Designing a minibinder against a bacterial MoaD/ThiS family protein

The target is a bacterial member of the MoaD/ThiS family, a group of small proteins known as sulfur carriers. Its binding site combines a leucine-bearing helix and nearby acidic residues with a lysine- and histidine-bearing loop and a nonpolar stretch near the end of the chain.

Target sequence: MARVTLVVPLLLRELLGVPDGTAASFEAESLSEAMPALRRAFPKLAPHVWDETGALRKHVQVYVGEWNVRWSDVPDDVWHDGACVRVAMAVSGG

Starting binder, 64 residues: SFYENYSRAKLVDLKLEIQKIEDKYSPAYYVRSLYYRVIKRSIKNRDFKKAVELLEELQDVLNQ

Predicted starting complex, target first:
Amino acid sequence: MARVTLVVPLLLRELLGVPDGTAASFEAESLSEAMPALRRAFPKLAPHVWDETGALRKHVQVYVGEWNVRWSDVPDDVWHDGACVRVAMAVSGG
Amino acid sequence: SFYENYSRAKLVDLKLEIQKIEDKYSPAYYVRSLYYRVIKRSIKNRDFKKAVELLEELQDVLNQ
Repeated sequence: MARVTLVVPLLLRELLGVPDGTAASFEAESLSEAMPALRRAFPKLAPHVWDETGALRKHVQVYVGEWNVRWSDVPDDVWHDGACVRVAMAVSGG
Repeated sequence: SFYENYSRAKLVDLKLEIQKIEDKYSPAYYVRSLYYRVIKRSIKNRDFKKAVELLEELQDVLNQ
């Protein structure tokens, strides 16, 4: 079980109406439980991160530490208390 | 160039349904649209600092 910090871009905070400076965190047992746990803890965020099939949206990237979950097999040992999960907006090709 | 953009806009209605399908496959257009909607809201609310912050974030996103 690790408690991690969630960082989201300003765009998403404004879309969700989250006050500036609001700290966000959640807990999960492991890396494999991290994305389900994030979805449960922040259900209003989920439609902006995952599409209707459950895949990450093309304009969204998610990082655990320095590892991009879409393009990397994230090592289990990066999942520890104080780890950071960051959601970022991204565009392809341009 | 103004007249070309105006003509393109008038044709938009004829291509509206195709545009809806293509929006899912154009992340840059979708992301810009989201930012501009929230930026316009911030300007309407006279929160110009937030509007600048959102523009700066968008610039960073587009420079990836």

The binder's second helix lies against target Leu11, Glu14, Leu15, Lys58, His59, Met89 and Val91. Its third helix meets target Pro9, Leu10, Leu11, Glu14, Asp20, Met89 and Ala90.

All structures and binding outcomes here are predicted by computer, and none has been measured. Every substitution is made in the binder, and each variant is compared with its parent, the best design up to that point.

1. What happens with tyrosine in place of Glu57, a third-helix residue that rests against target Pro9 and Leu10 and hydrogen-bonds to the backbone of target Leu10 and Leu11? Computed binding goes down sharply, and the starting design remains the parent. The variant cannot be placed reliably on the target. A carboxylate suits the exposed backbone NH groups at the start of a helix, and a bulky aromatic ring probably cannot fill that role.

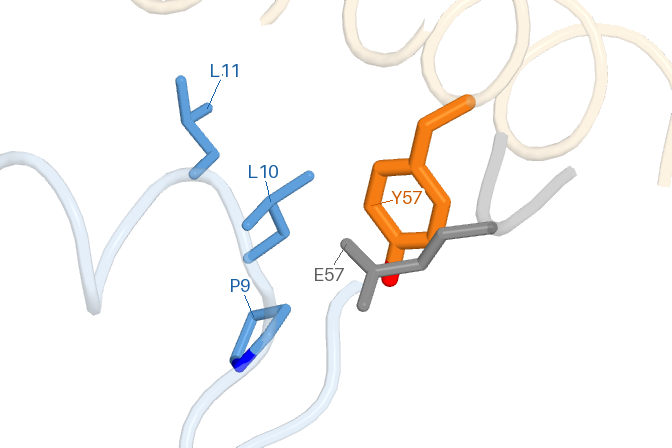
Tyrosine (orange) in place of binder Glu57 (gray), with target Pro9, Leu10 and Leu11 (blue). Each close-up shows one of several predicted models, with close polar atoms joined by dashes; the text counts only contacts that most of the models share.

2. How does glutamine in place of Glu57 fare at the same backbone hydrogen bonds? It is far inferior by the score and is dropped. No dependable bound arrangement emerges. Glutamine has nearly the shape of glutamate, which suggests that the negative charge, or the pair of accepting oxygens, matters here.

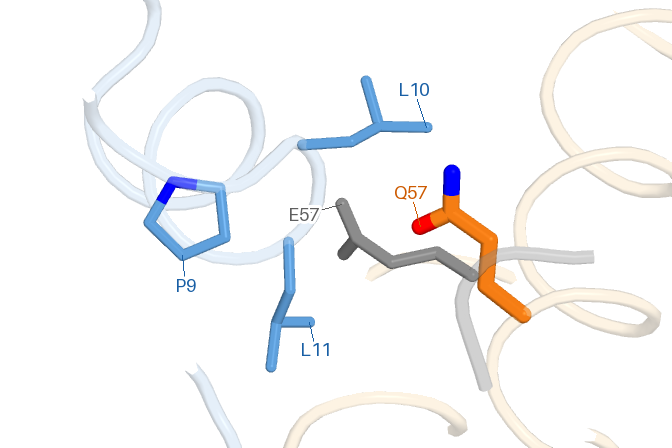
Glutamine in place of binder Glu57, with target Pro9, Leu10 and Leu11.

3. Binder Arg41, on the second helix, hydrogen-bonds to the backbone of target Glu14. What does lysine in its place do? Computed binding is about level, so the parent stays. The lysine keeps the positive charge but finds no lasting partner, implying that the hydrogen bond contributes little.

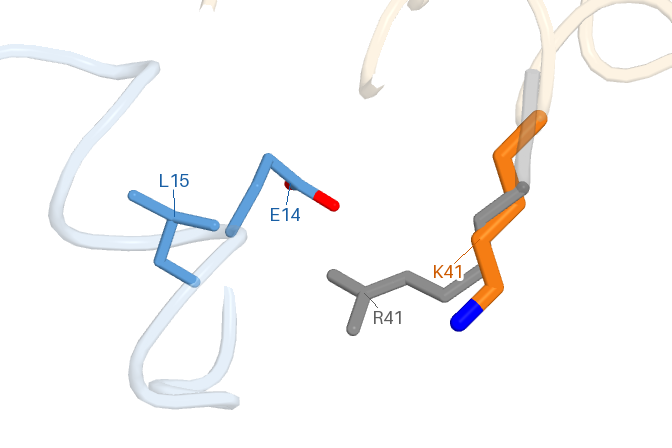
Lysine in place of binder Arg41, with target Glu14 and Leu15.

4. What follows from isoleucine in place of Leu54 and proline in place of Leu62? In the third helix, the former leucine lies against target Leu10, while the latter grazes target Val91 and Gly94. The modelled interface deteriorates greatly, and neither is kept. Binder Ile54 meets target Glu14 instead, binder Pro62 brushes target Met89, Ala90 and Val91, and binder Lys50 loses target Leu10. Proline may disrupt the helix and isoleucine may fit poorly, but their effects cannot be separated.

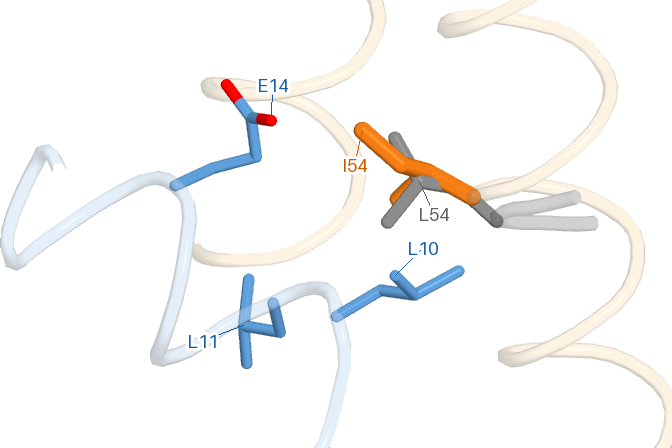
Isoleucine in place of binder Leu54, with target Leu10, Leu11 and Glu14.

5. What about tyrosine in place of Val61, which sits in the third helix against target Met89 and Ala90? The calculation disfavors it, and valine stays. The ring reaches target Ala88, Met89 and Val91 but gives up target Ala90. A compact side chain may fit this nonpolar stretch more comfortably, even though a larger one reaches farther.

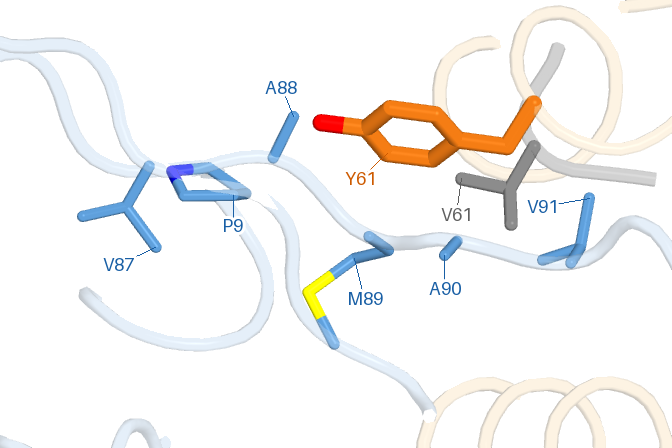
Tyrosine in place of binder Val61, with target Pro9 and Val87 through Val91.

6. What is the effect of isoleucine in place of Tyr30, a second-helix residue lying against target His59? The modelled interface improves, and this variant becomes the parent. Isoleucine touches the same histidine, so the contacts alone do not explain the gain. The smaller aliphatic side chain may settle against the ring more easily.

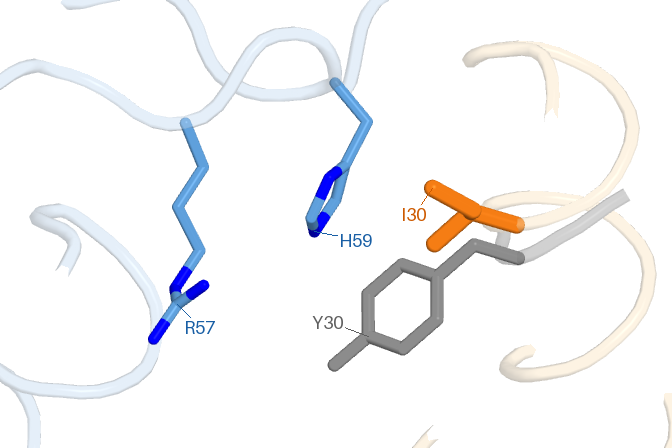
Isoleucine in place of binder Tyr30, with target Arg57 and His59.

7. Binder Lys15 lies in the first helix and has no consistent contact with the target. What does glycine in its place do? The two designs are comparable by the score, and lysine is retained. Glycine makes only a glancing contact with target His48. Although glycine tends to loosen helices, this peripheral position appears to tolerate it.

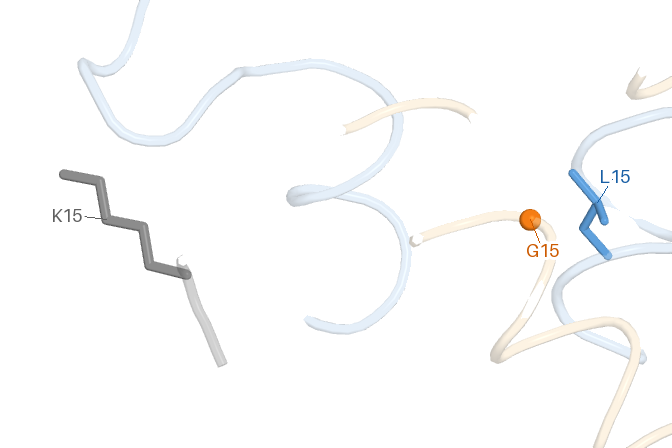
Glycine in place of binder Lys15, with target Leu15 and the parent overlaid on the variant's pose.

8. How does the binder respond to glutamate in place of Tyr3, in the first helix, and arginine in place of Asp47, in a loop? Neither original residue holds a contact with the target. Computed binding goes up, and both substitutions carry forward. Binder Arg47 forms a salt bridge with target Glu14, while binder Glu3 remains unengaged. Turning a negative charge positive near that glutamate is the likelier cause, though neither substitution is tested alone.

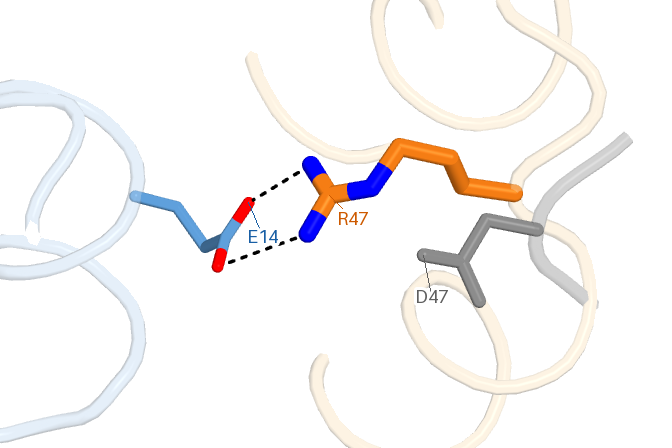
Arginine in place of binder Asp47, with target Glu14.

9. What comes of lysine in place of Leu54, which in this parent touches target Leu10 and Glu14? The variant is strongly disfavored by the calculation and is set aside. Its position on the target is uncertain. Lysine might seem a natural partner for the glutamate, but this spot probably needs nonpolar packing and shelters a charge poorly.

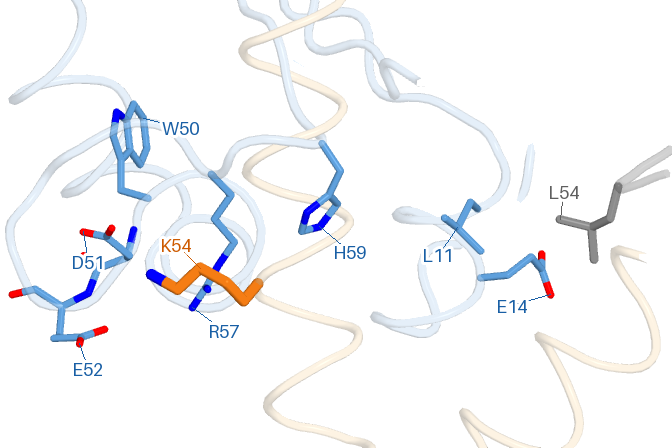
Lysine in place of binder Leu54, overlaid on the parent's pose, with target residues including Leu11, Glu14 and His59.

10. What do phenylalanine in place of Leu54 and serine in place of Val61 do together? The leucine contacts target Leu10 and Glu14, and the valine now contacts target Met89. Computed binding goes down steeply, leaving the parent unchanged. The model offers no trustworthy placement. Phenylalanine may crowd its space and serine may give up nonpolar contact, and either could account for the loss.

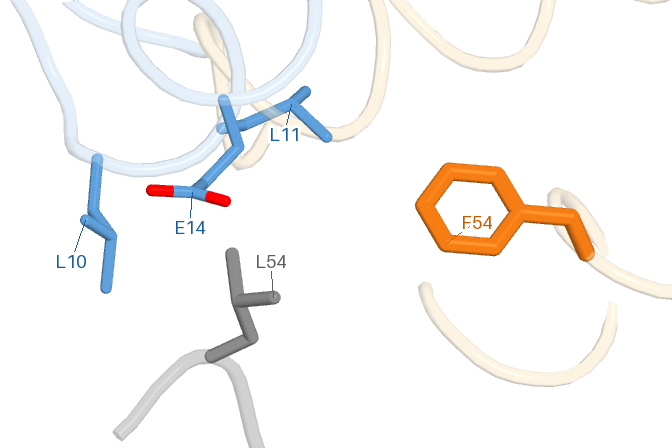
Phenylalanine in place of binder Leu54, overlaid on the parent's pose, with target Leu10, Leu11 and Glu14.

11. What happens with aspartate in place of Tyr25, a loop residue with no regular partner on the target? The variant is superior by the score and takes over as parent. Binder Asp25 hydrogen-bonds through its backbone to target Lys58, and target Val91 gains packing from binder Leu62 while losing it from binder Ala28. Because the new bond uses the backbone, aspartate may help indirectly, by adjusting the loop or by bringing negative charge near the lysine.

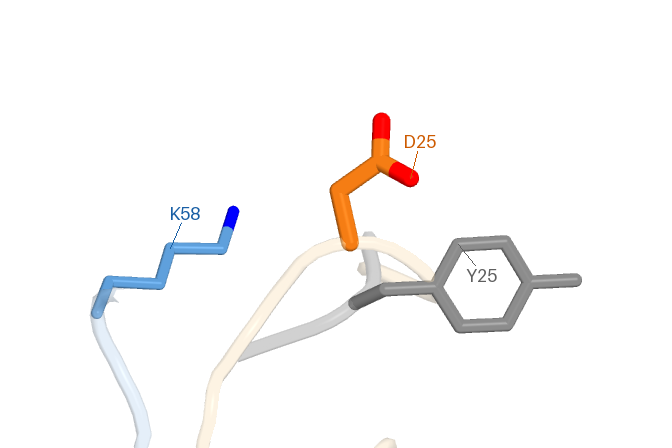
Aspartate in place of binder Tyr25, with target Lys58.

12. Binder Ser26, in a loop, lightly touches target Lys58, and binder Ser42, in the second helix, just reaches target Glu14. What results from glutamate in place of Ser26 and asparagine in place of Ser42? The modelled interface deteriorates, so both serines stay. Binder Glu26 still only skims the lysine. Binder Asn42 hydrogen-bonds to target Glu14, but the salt bridge from binder Arg47 disappears. Binder Asp25 trades target Lys58 for the backbone of target Ser92, and binder Ala28 replaces binder Pro27 against target Val91. The new contacts may be worth less than those they displace, though neither substitution can be singled out.

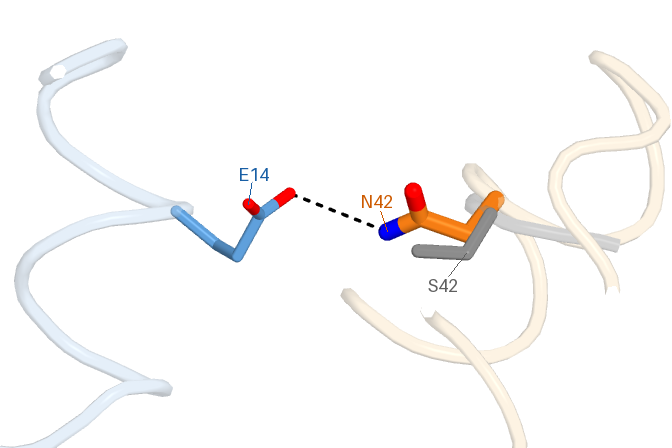
Asparagine in place of binder Ser42, with target Glu14.

13. How do methionine in place of Pro27 and isoleucine in place of Tyr35 affect the second helix's contacts? The proline nestles against target Lys58, His59 and Val91, and the tyrosine against target Leu11. By the score the pair is far inferior, and it is discarded. No bound arrangement is predicted with confidence. Proline's rigid ring may shape the start of the helix, and isoleucine may lack tyrosine's reach, but their shares of the loss are unknown.

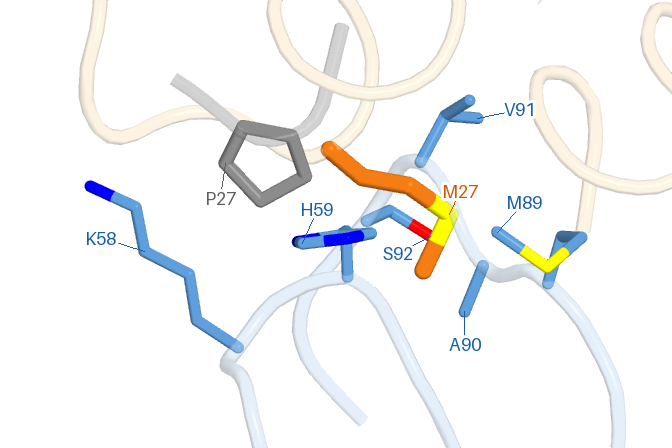
Methionine in place of binder Pro27, overlaid on the parent's pose, with target Lys58, His59 and Met89 through Ser92.

14. What does alanine in place of Arg41 do, given that the arginine has no persistent target contact in this parent? Computed binding hardly moves, and the parent is retained. Alanine makes no lasting contact either. Together with the earlier lysine variant, this suggests that the position needs neither length nor charge.

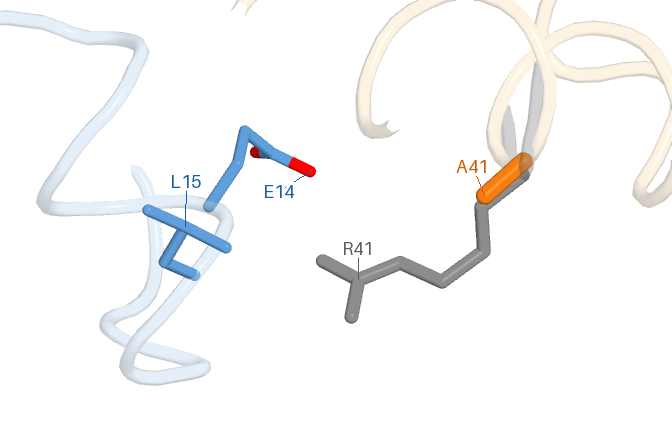
Alanine in place of binder Arg41, with target Glu14 and Leu15.

15. How does methionine in place of Glu57 compare? The glutamate still touches target Pro9 and Leu10 and bonds to the backbone of target Leu10 and Leu11. The modelled interface deteriorates severely, and glutamate stays. Methionine keeps only the packing against target Leu10, which binder Lys50 no longer touches. Binder Glu53 is no longer close to the like charge of target Asp20, but any relief apparently cannot offset the missing hydrogen bonds.

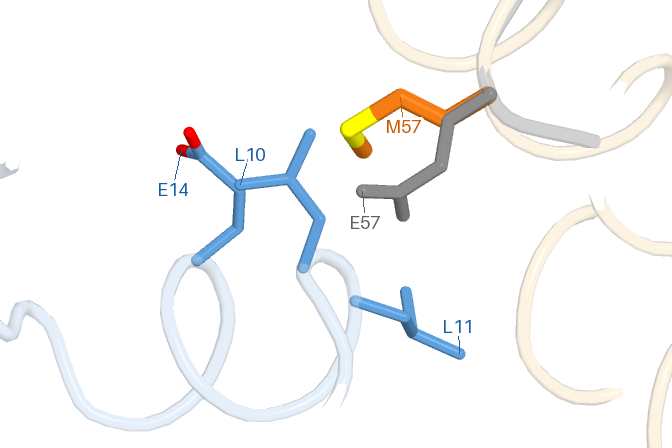
Methionine in place of binder Glu57, with target Leu10, Leu11 and Glu14 and the parent overlaid on the variant's pose.

16. What follows from arginine in place of Ala28 and lysine in place of Arg37? These second-helix residues graze target Val91 and Leu15, respectively. The calculation has no clear preference, so the parent stands. Each new side chain makes the same faint contact as the old one, as might be expected at the rim of an interface.

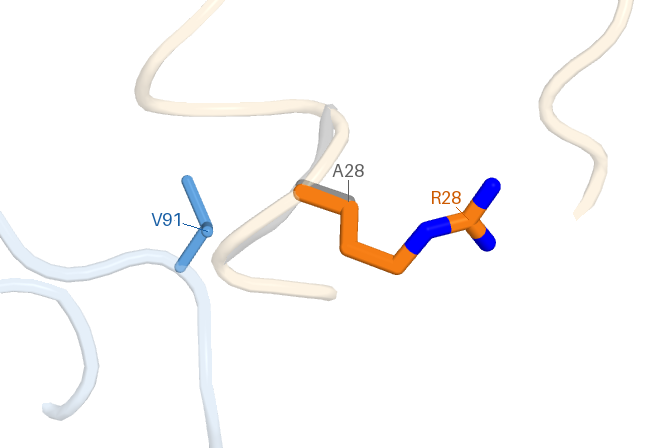
Arginine in place of binder Ala28, with target Val91.

17. What about tryptophan in place of Glu53 with leucine in place of Glu57? In the third helix, the first glutamate lies near negatively charged target Asp20, and the second bonds to the backbone of target Leu10 and Leu11. Computed binding goes far down, and neither substitution is kept. The binder finds no well-defined seat. The loss of binder Glu57 is probably enough to explain this, given its other variants, so the effect of tryptophan remains unknown.

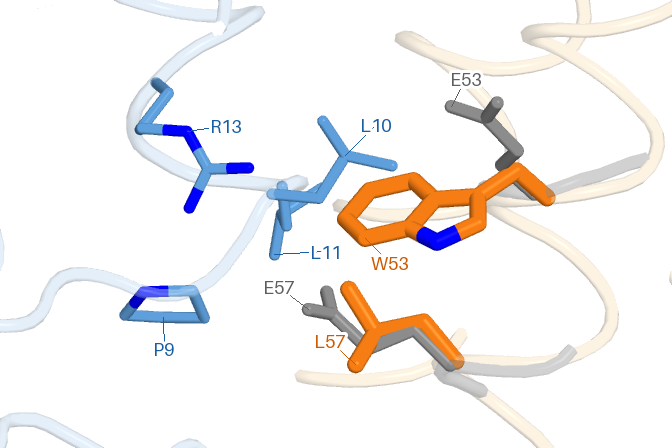
Tryptophan and leucine in place of binder Glu53 and Glu57, overlaid on the parent's pose, with target Pro9, Leu10, Leu11 and Arg13.

18. What is the effect of aspartate in place of Ala28, which only brushes target Val91? The variant is about equal by the score, and alanine remains. Aspartate touches that valine just as lightly, while binder Val61 adds contact with target Ala90. Since variants with either charge here are tolerated, the side chain probably has access to solvent.

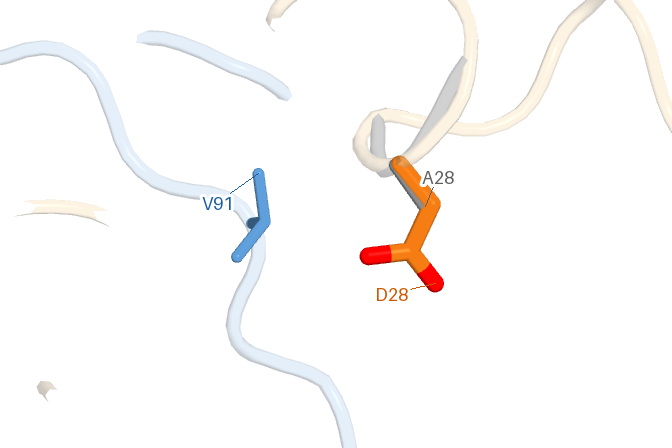
Aspartate in place of binder Ala28, with target Val91.

19. What does proline in place of Leu54 do where the leucine meets target Leu10 and Glu14? The calculation heavily disfavors it, and the parent is kept. Proline holds no contact with the target. Binder Val38 also loses target Glu14 and Leu15, and binder Arg47 loses its salt bridge. Proline lacks the backbone NH that a helix relies on, so a distortion probably spreads to neighboring parts of the interface.

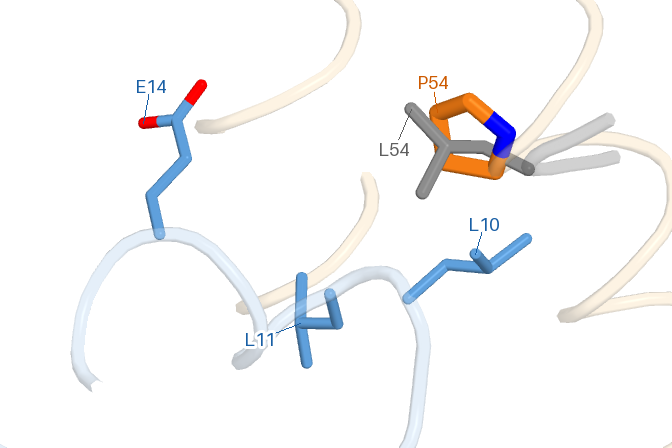
Proline in place of binder Leu54, with target Leu10, Leu11 and Glu14.

The best design overall is variant 11, which is far superior to the start by the score and has a confidently predicted interface. It carries glutamate in place of Tyr3, aspartate in place of Tyr25, isoleucine in place of Tyr30 and arginine in place of Asp47.

Final binder: SFEENYSRAKLVDLKLEIQKIEDKDSPAYIVRSLYYRVIKRSIKNRRFKKAVELLEELQDVLNQ

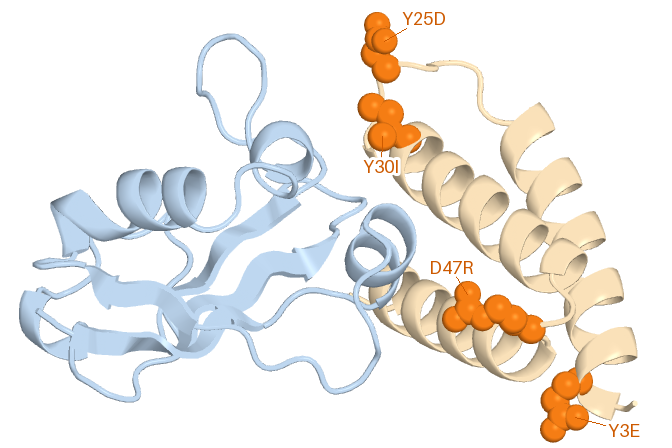
The final complex, with the target pale blue, the binder pale orange and side chains that differ from the start as orange spheres.

Against this target, the predictions most clearly favor glutamate at binder position 57, bonded to the backbone of target Leu10 and Leu11, and leucine at binder position 54, packed beside it. Every variant that alters either shows a large loss in computed binding, although some carry a second substitution. Around them, the favored surface is largely nonpolar. Binder Leu34, Tyr35 and Val38 cover target Leu11, binder Pro27, Ile30 and Val31 gather at target His59, and binder Val61 and Leu62 meet target Met89 and Val91. At binder positions 30 and 61, a compact branched side chain is preferred to tyrosine.

At the edges, the predictions favor a design with positive residues facing the target's acids: binder Arg47 and Lys50 pair with target Glu14, and the lysine also pairs with target Asp20. They also favor aspartate at binder position 25, beside target Lys58. Binder positions 15, 28, 37 and 41 tolerate the substitutions tried. What the predictions advise against is removing the carboxylate at binder position 57, putting lysine at position 54, introducing proline into the third helix, and making the paired substitutions tried at positions 27 and 35 or at 26 and 42.